Scientist: Which surface does our minibinder cover on the ascorbate-specific PTS system EIIA component from Brachyspira?

The target, possibly one domain of the protein: MLKELIRNKIDIVDSVDNWEEAIKKGAELLIENKCIEPRYVDNIIKNIKESGPYIVLGDGMAMSHARPEDGVIKNGITLLKIKNGVDFDEKNKIFLLFTLAAENNDNHQELMEEIADLLNESEKIKRIMYDELTDLEIYDIILQ

The starting binder: MSEEEYERFKREVLEDLEEVSRIIESGVELSEEERKRIVKRLLKLYLVITVFPPELKEEQRLIKKYLERLR

Predicted complex (target, then binder):
């Protein structure tokens, strides 16, 4: 499931101005592919302002997401690699920003399982994060 | 999600977190393989539980604390 959803959904940039711009940038392909309504992005930003950066996973990674009712149309996931990183707060610089649109259904659990498997493969994550790679090379690593 | 599906989902999440917490707080040393499995369960739980704010803020904080301890 993850491998199909993330196909052609990987972007690489050198830098972004701030964490709000990172979230907007990370969600662009989901809007273009009609996985989310634009308000989903607004809701993520609002949630972070109200509750802090709950999307931060540690080790330079974050998973941008909100509730399905806040604008999910269909399942989708993107990866935005930010070579120079972006600060979400004093302690958290993010280099890999995933954006997740997950429907309320049984496939939700399987998708989370696959995402958790990937995030727990520290050698793959280090390659994706630190090596000079194209989007296709990053995709190939995710497939392995 | 229907209210029935929501309550079942919430219950399953809380039960899994309770089991994982019991393992972590047992004081038993974890092998590297066991640690990776627990970290994976915590990552999955963290991604899922953020669907339930504000009811589960304490649980979110607990999962994050465990992730910081074990990663």
């Amino acid at each position: 499931m993850l491998k199909e959803l993330i196909r052609n959904k990987i972007d690489i940039v050198d830098s972004v101005d701030n964490w709000e711009e990172a979230i907007k940038k990370g969600a662009e392909l989901l809007i273009e592919n009609k996985c989310i309504e634009p308000r989903y992005v607004d809701n993520i930003i609002k949630n972070i302002k109200e509750s802090g950066p709950y999307i931060v996973l540690g080790d330079g990674m974050a998973m941008s997401h909100a509730r399905p009712e806040d604008g999910v149309i269909k399942n989708g996931i993107t990866l935005l690699k930010i070579k120079n990183g972006v600060d979400f707060d004093e302690k958290n610089k993010i280099f890999l920003l995933f954006t997740l649109a997950a429907e309320n259904n049984d496939n939700h659990q399987e998708l989370m399982e696959e995402i958790a498997d990937l995030l727990n493969e520290s050698e793959k994550i280090k390659r994706i994060m630190y090596d000079e790679l194209t989007d296709l090379e990053i995709y190939d690593i995710i497939l392995q | 999600m229907s209210e029935e599906e929501y309550e079942r989902f919430k219950r399953e999440v809380l039960e899994d977190l309770e089991e994982v917490s019991r393992i972590i707080e047992s004081g038993v040393e974890l092998s590297e393989e066991e640690r990776k499995r627990i970290v994976k369960r915590l990552l999955k739980l963290y991604l899922v539980i953020t669907v339930f704010p504000p009811e589960l803020k304490e649980e979110q904080r607990l999962i994050k604390k465990y992730l910081e301890r074990l990663r």

Colleague: A nonpolar patch around the target's Met63, Met112 and Ile115, bordered by acidic Glu113 and Asp117 and by loops carrying Tyr54, Leu57 and His65. The binder's second helix lies across it. All structures and outcomes here are computational predictions, and nothing is measured in an experiment.

Scientist: The first round puts Lys64→Met in the binder's third helix. What happens?

Colleague: It is expected to be a stronger binder and becomes the parent, the design we build on. Lysine only grazes the target's Pro53 and Val56, whereas methionine rests against its Leu57. An uncharged, greasy side chain probably suits that leucine better.

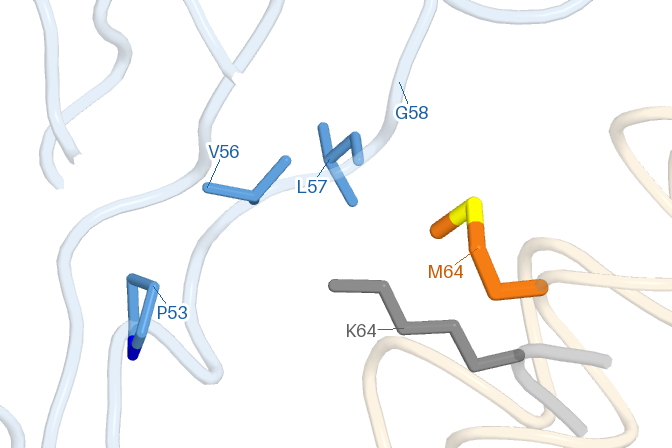
Lys64→Met near target Pro53, Val56, Leu57 and Gly58, with the old side chain gray, the new orange and target residues blue. Only one of the repeated predictions is pictured each time, with dashes for its possible hydrogen bonds; the text counts only contacts that most of the models share.

Scientist: And Glu3→Pro, in the first helix?

Colleague: Predicted binding is about the same, so the parent stays. Neither side chain makes lasting contact with the target.

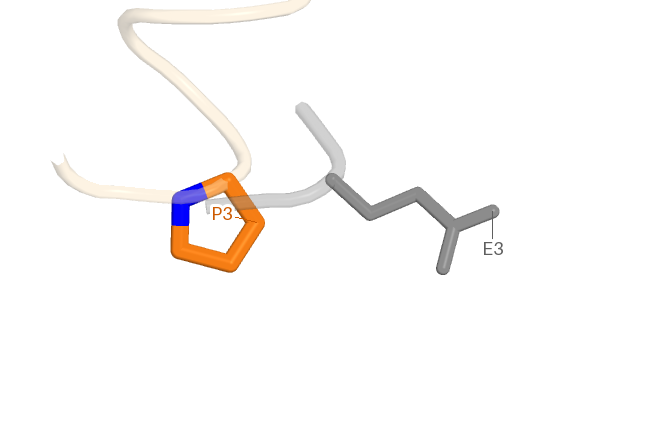
Glu3→Pro, with no target residue close enough to draw.

Scientist: What about Phe9→Leu, further along that helix?

Colleague: No real change is expected, and it is set aside. Both residues sit off the interface, although the binder's Val51 now leans on target Arg67.

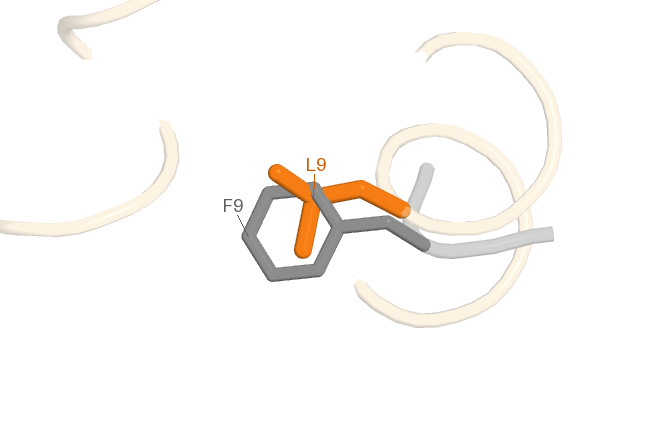
Phe9→Leu, with no target residue nearby.

Scientist: How does Leu47→Arg fare in the second helix?

Colleague: We expect a far weaker binder and discard it. Leucine nestles among the target's Met63, Met112 and Ile115, while the arginine variant cannot be placed reliably. Burying a long, charged side chain in that oily patch is probably too costly.

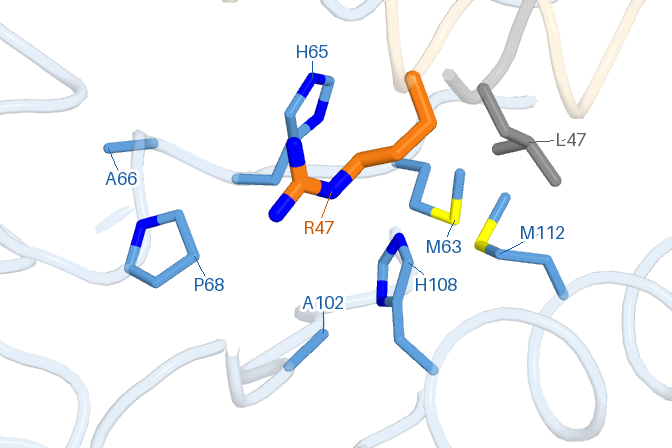
Leu47→Arg among target Met63, His65, Ala66, Pro68, Ala102, His108 and Met112.

Scientist: What does Glu18→Arg do in the first helix?

Colleague: It leaves predicted binding essentially unchanged, so the parent stands. The charge reverses at a position that does not engage the target, though the binder's Leu43 slips off target Ala116.

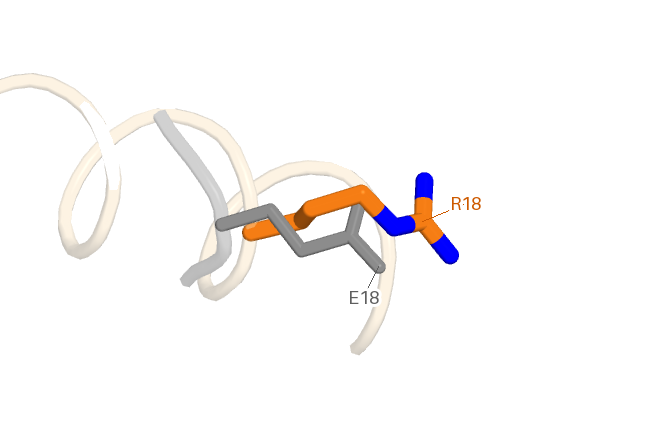
Glu18→Arg, with no target residue in range.

Scientist: Suppose the second helix takes Lys40→Gly, Leu43→Arg and Leu47→Ile together?

Colleague: That is expected to be a much weaker binder and is dropped. Glycine forfeits salt bridges to the target's Glu113 and Asp117. Arg43 pairs with target Asp59, giving up leucine's packing against Ala116, Leu119 and Asn120. Ile47 still meets both target methionines but trades Ile115 for Ala116. The binder shifts, losing hydrogen bonds to target Asn120 and Leu57. No single mutation can be blamed.

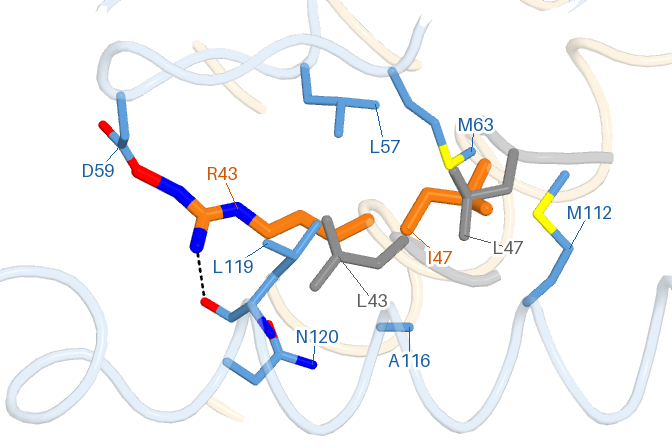
Leu47→Ile and Leu43→Arg with target Leu57, Asp59, Met63, Met112, Ala116, Leu119 and Asn120.

Scientist: And Gln60→Asn, in the third helix?

Colleague: A weaker binder is expected, so glutamine stays. Either amide just skims target Tyr54. However, the binder's Tyr46 moves its hydrogen bond from the backbone of target Val56 to Ile55 and settles against His65. Shortening the side chain may disturb this neighbour.

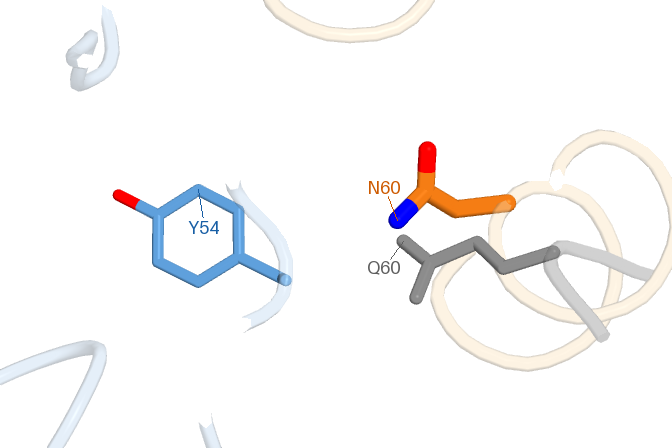
Gln60→Asn beside target Tyr54.

Scientist: What if Lys40→Gly and Leu47→Ile come with Arg71→Asn, at the binder's tail?

Colleague: The combination is expected to be a far weaker binder and goes no further. No dependable placement emerges, so the new contacts are unknown. It removes Lys40's salt bridges, reshapes the residue in the nonpolar patch, and takes away the arginine that pairs with target Asp59 and hydrogen-bonds to Leu57's backbone. Their separate costs remain unclear.

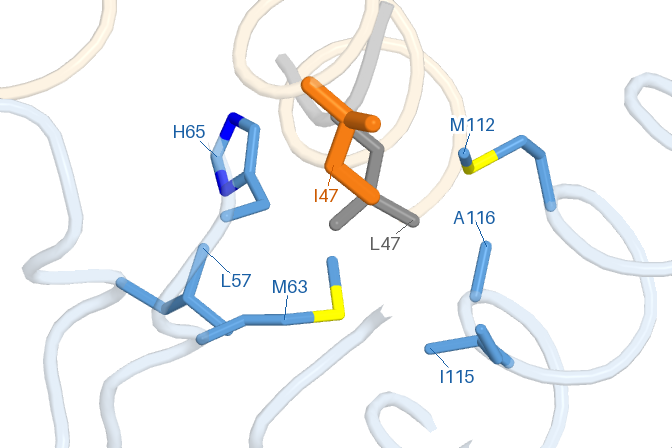
Leu47→Ile near target Leu57, Met63, His65, Met112, Ile115 and Ala116.

Scientist: How about Gln60→Glu?

Colleague: It is expected to be a weaker binder, and we leave it. Glutamate keeps glutamine's length but adds charge, only brushing target Tyr54 and His65. Despite gains elsewhere, including a salt bridge from binder Glu68 to target Lys91, Tyr46 again loses its bond to target Val56. Both replacements may unsettle that tyrosine.

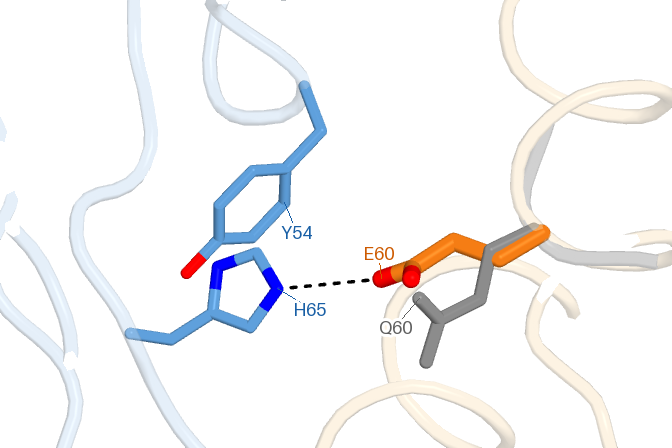
Gln60→Glu near target Tyr54 and His65, with the old binder laid onto the new pose.

Scientist: And Lys57→Gln, also in the third helix?

Colleague: The prediction is a weaker binder, so the parent holds. Glutamine hydrogen-bonds to target Ser51, which lysine hardly reaches. That does not explain the decline, though exposed hydrogen bonds often earn little because water offers the same.

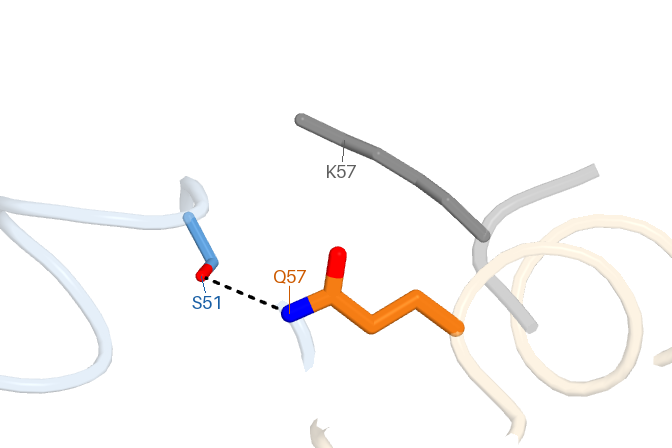
Lys57→Gln beside target Ser51.

Scientist: What comes of combining Glu3→Pro and Phe9→Leu with Glu55→Tyr, in the loop after the second helix?

Colleague: Together they are expected to make a stronger binder, and all enter the parent. Pro3 and Leu9 remain off the interface, while Tyr55 lightly touches target Arg67, where glutamate had no lasting contact. The first two were neutral separately, but tyrosine is untested alone, so the credit belongs to the combination.

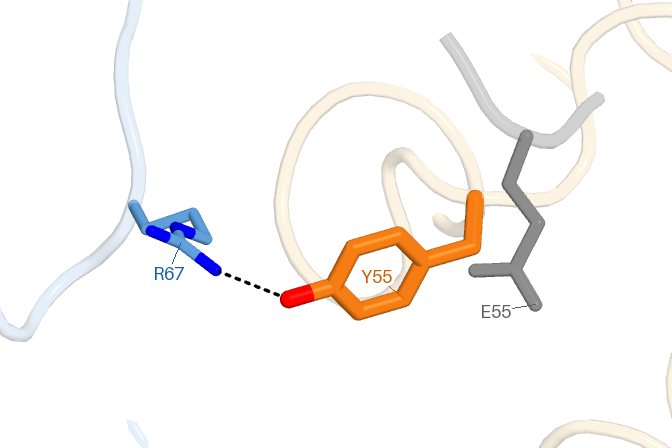
Glu55→Tyr beside target Arg67.

Scientist: What does Lys57→His do to that parent?

Colleague: A stronger binder is expected, and histidine is kept. It loses lysine's faint touch on target Ser51, but the binder's Tyr55 now lies against target Arg67, and its Lys44 against target Glu113. The benefit may be indirect. Removing the charge is unlikely to explain it, since glutamine does that too.

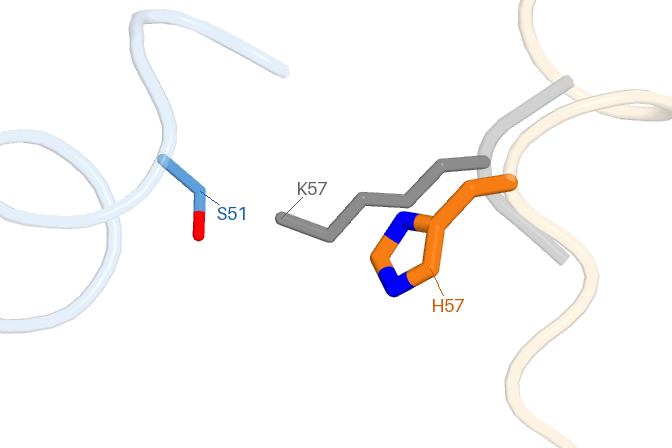
Lys57→His near target Ser51.

Scientist: And Met1→Tyr, at the binder's N-terminus?

Colleague: That is expected to be a weaker binder, so methionine remains. Methionine only grazes target Asn104, whereas tyrosine presses against Asn104 and His108 and hydrogen-bonds to the histidine. These added contacts leave the loss unexplained.

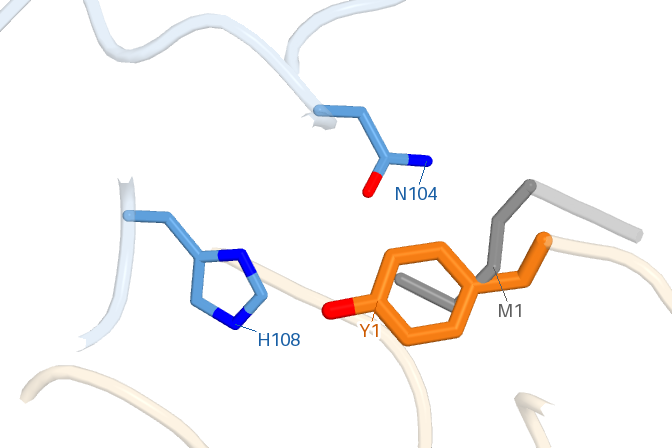
Met1→Tyr beside target Asn104 and His108.

Scientist: How do Met1→Thr, Phe52→Ser and Met64→Ile do together?

Colleague: They are expected to give a much weaker binder, and none is kept. Thr1 still skims target Asn104, and Ile64 still meets target Leu57. Phe52, ending the second helix, covers the target's Pro68, Asn104, His108 and Met112, while serine holds none of them. The binder's Lys44 also loses its hydrogen bond to target Gln109. The missing ring is a suspect, but this round cannot isolate it.

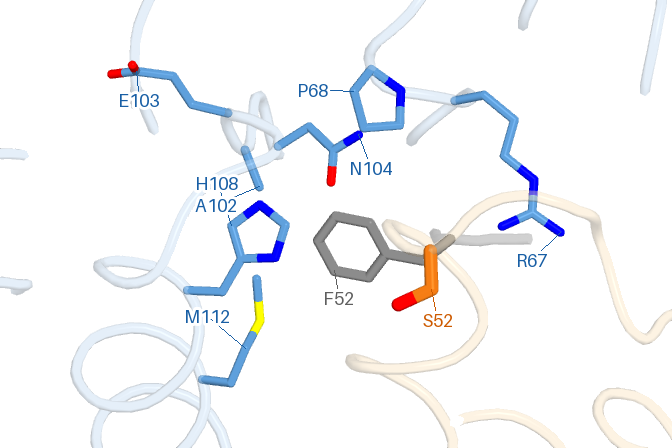
Phe52→Ser near target Arg67, Pro68, Ala102, Glu103, Asn104, His108 and Met112.

Scientist: And Phe52→Gln by itself?

Colleague: Again we expect a far weaker binder, and phenylalanine stays. Glutamine abandons the ring's contacts and merely brushes target Arg67. The binder's Lys44 lets go of target Gln109 and Met112, and new hydrogen bonds from binder Tyr46 and Val51 do not compensate. This site apparently wants a broad nonpolar face, which both serine and glutamine lack.

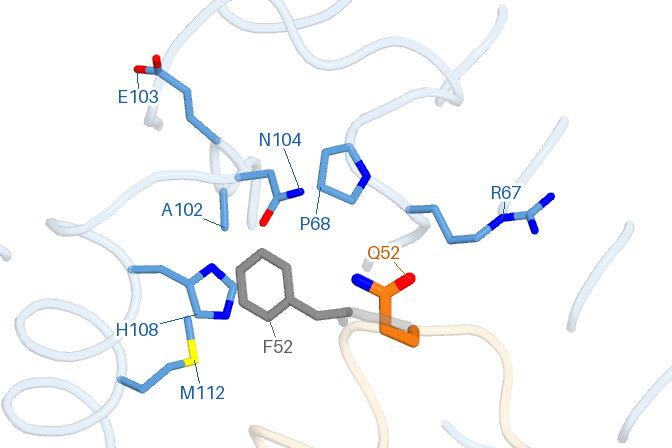
Phe52→Gln near target Arg67, Pro68, Ala102, Glu103, Asn104, His108 and Met112.

Scientist: What about Pro53→Phe, in the adjoining loop?

Colleague: It is expected to be a stronger binder and becomes the parent. Neither residue holds the target steadily. The binder's Met1, though, gains backbone hydrogen bonds to target Asn104 and packs against His108, while its Tyr55 leaves target Arg67. Replacing rigid proline may let the binder settle differently.

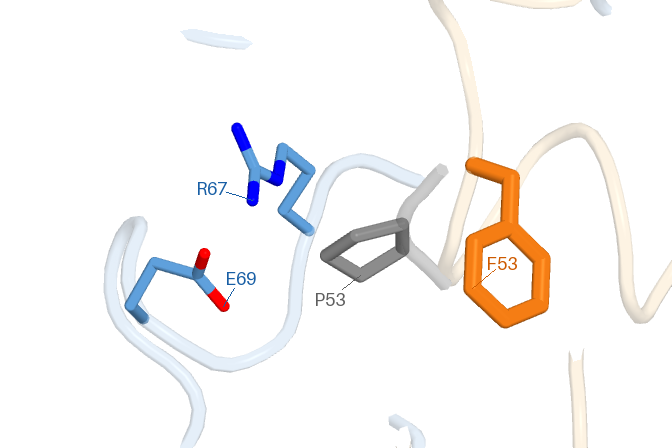
Pro53→Phe near target Arg67 and Glu69.

Scientist: Which design comes out best overall?

Colleague: This one, carrying Glu3→Pro, Phe9→Leu, Pro53→Phe, Glu55→Tyr, Lys57→His and Lys64→Met. It is expected to be a much stronger binder than the start, with a confidently modelled interface.

Its sequence: MSPEEYERLKREVLEDLEEVSRIIESGVELSEEERKRIVKRLLKLYLVITVFFPYLHEEQRLIMKYLERLR

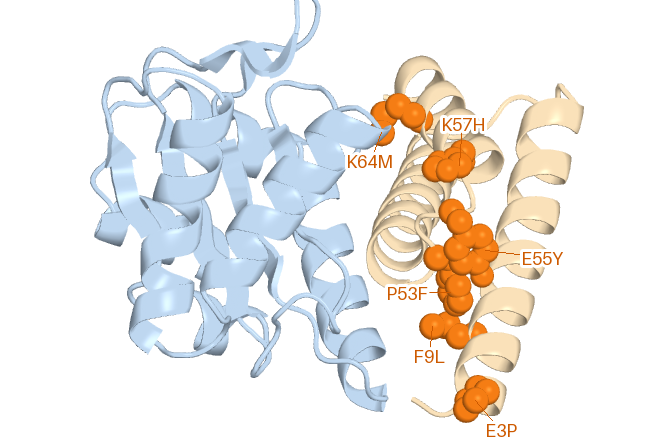
The final complex, target pale blue and binder pale orange, with side chains that differ from the start as orange spheres.

Scientist: So what does this target want from a binder?

Colleague: The predictions favor a nonpolar centre: binder Leu47 against target Met63, Met112 and Ile115, Phe52 against Pro68 and His108, and Met64 against Leu57. Binder Leu43 extends that packing to target Leu119, while Tyr46 and Thr50 hydrogen-bond to the target's Tyr54 backbone and His65.

Around the rim, they favor keeping positive side chains opposite the target's acids: Lys40 at Glu113 and Asp117, Lys44 at Glu113, and Arg71 at Asp59, though none is tested alone. They also prefer binder Met1, Phe53, His57 and Gln60, for less direct reasons. They argue against arginine at binder position 47, polar replacements for Phe52, and assuming that an extra hydrogen bond at the edge will help.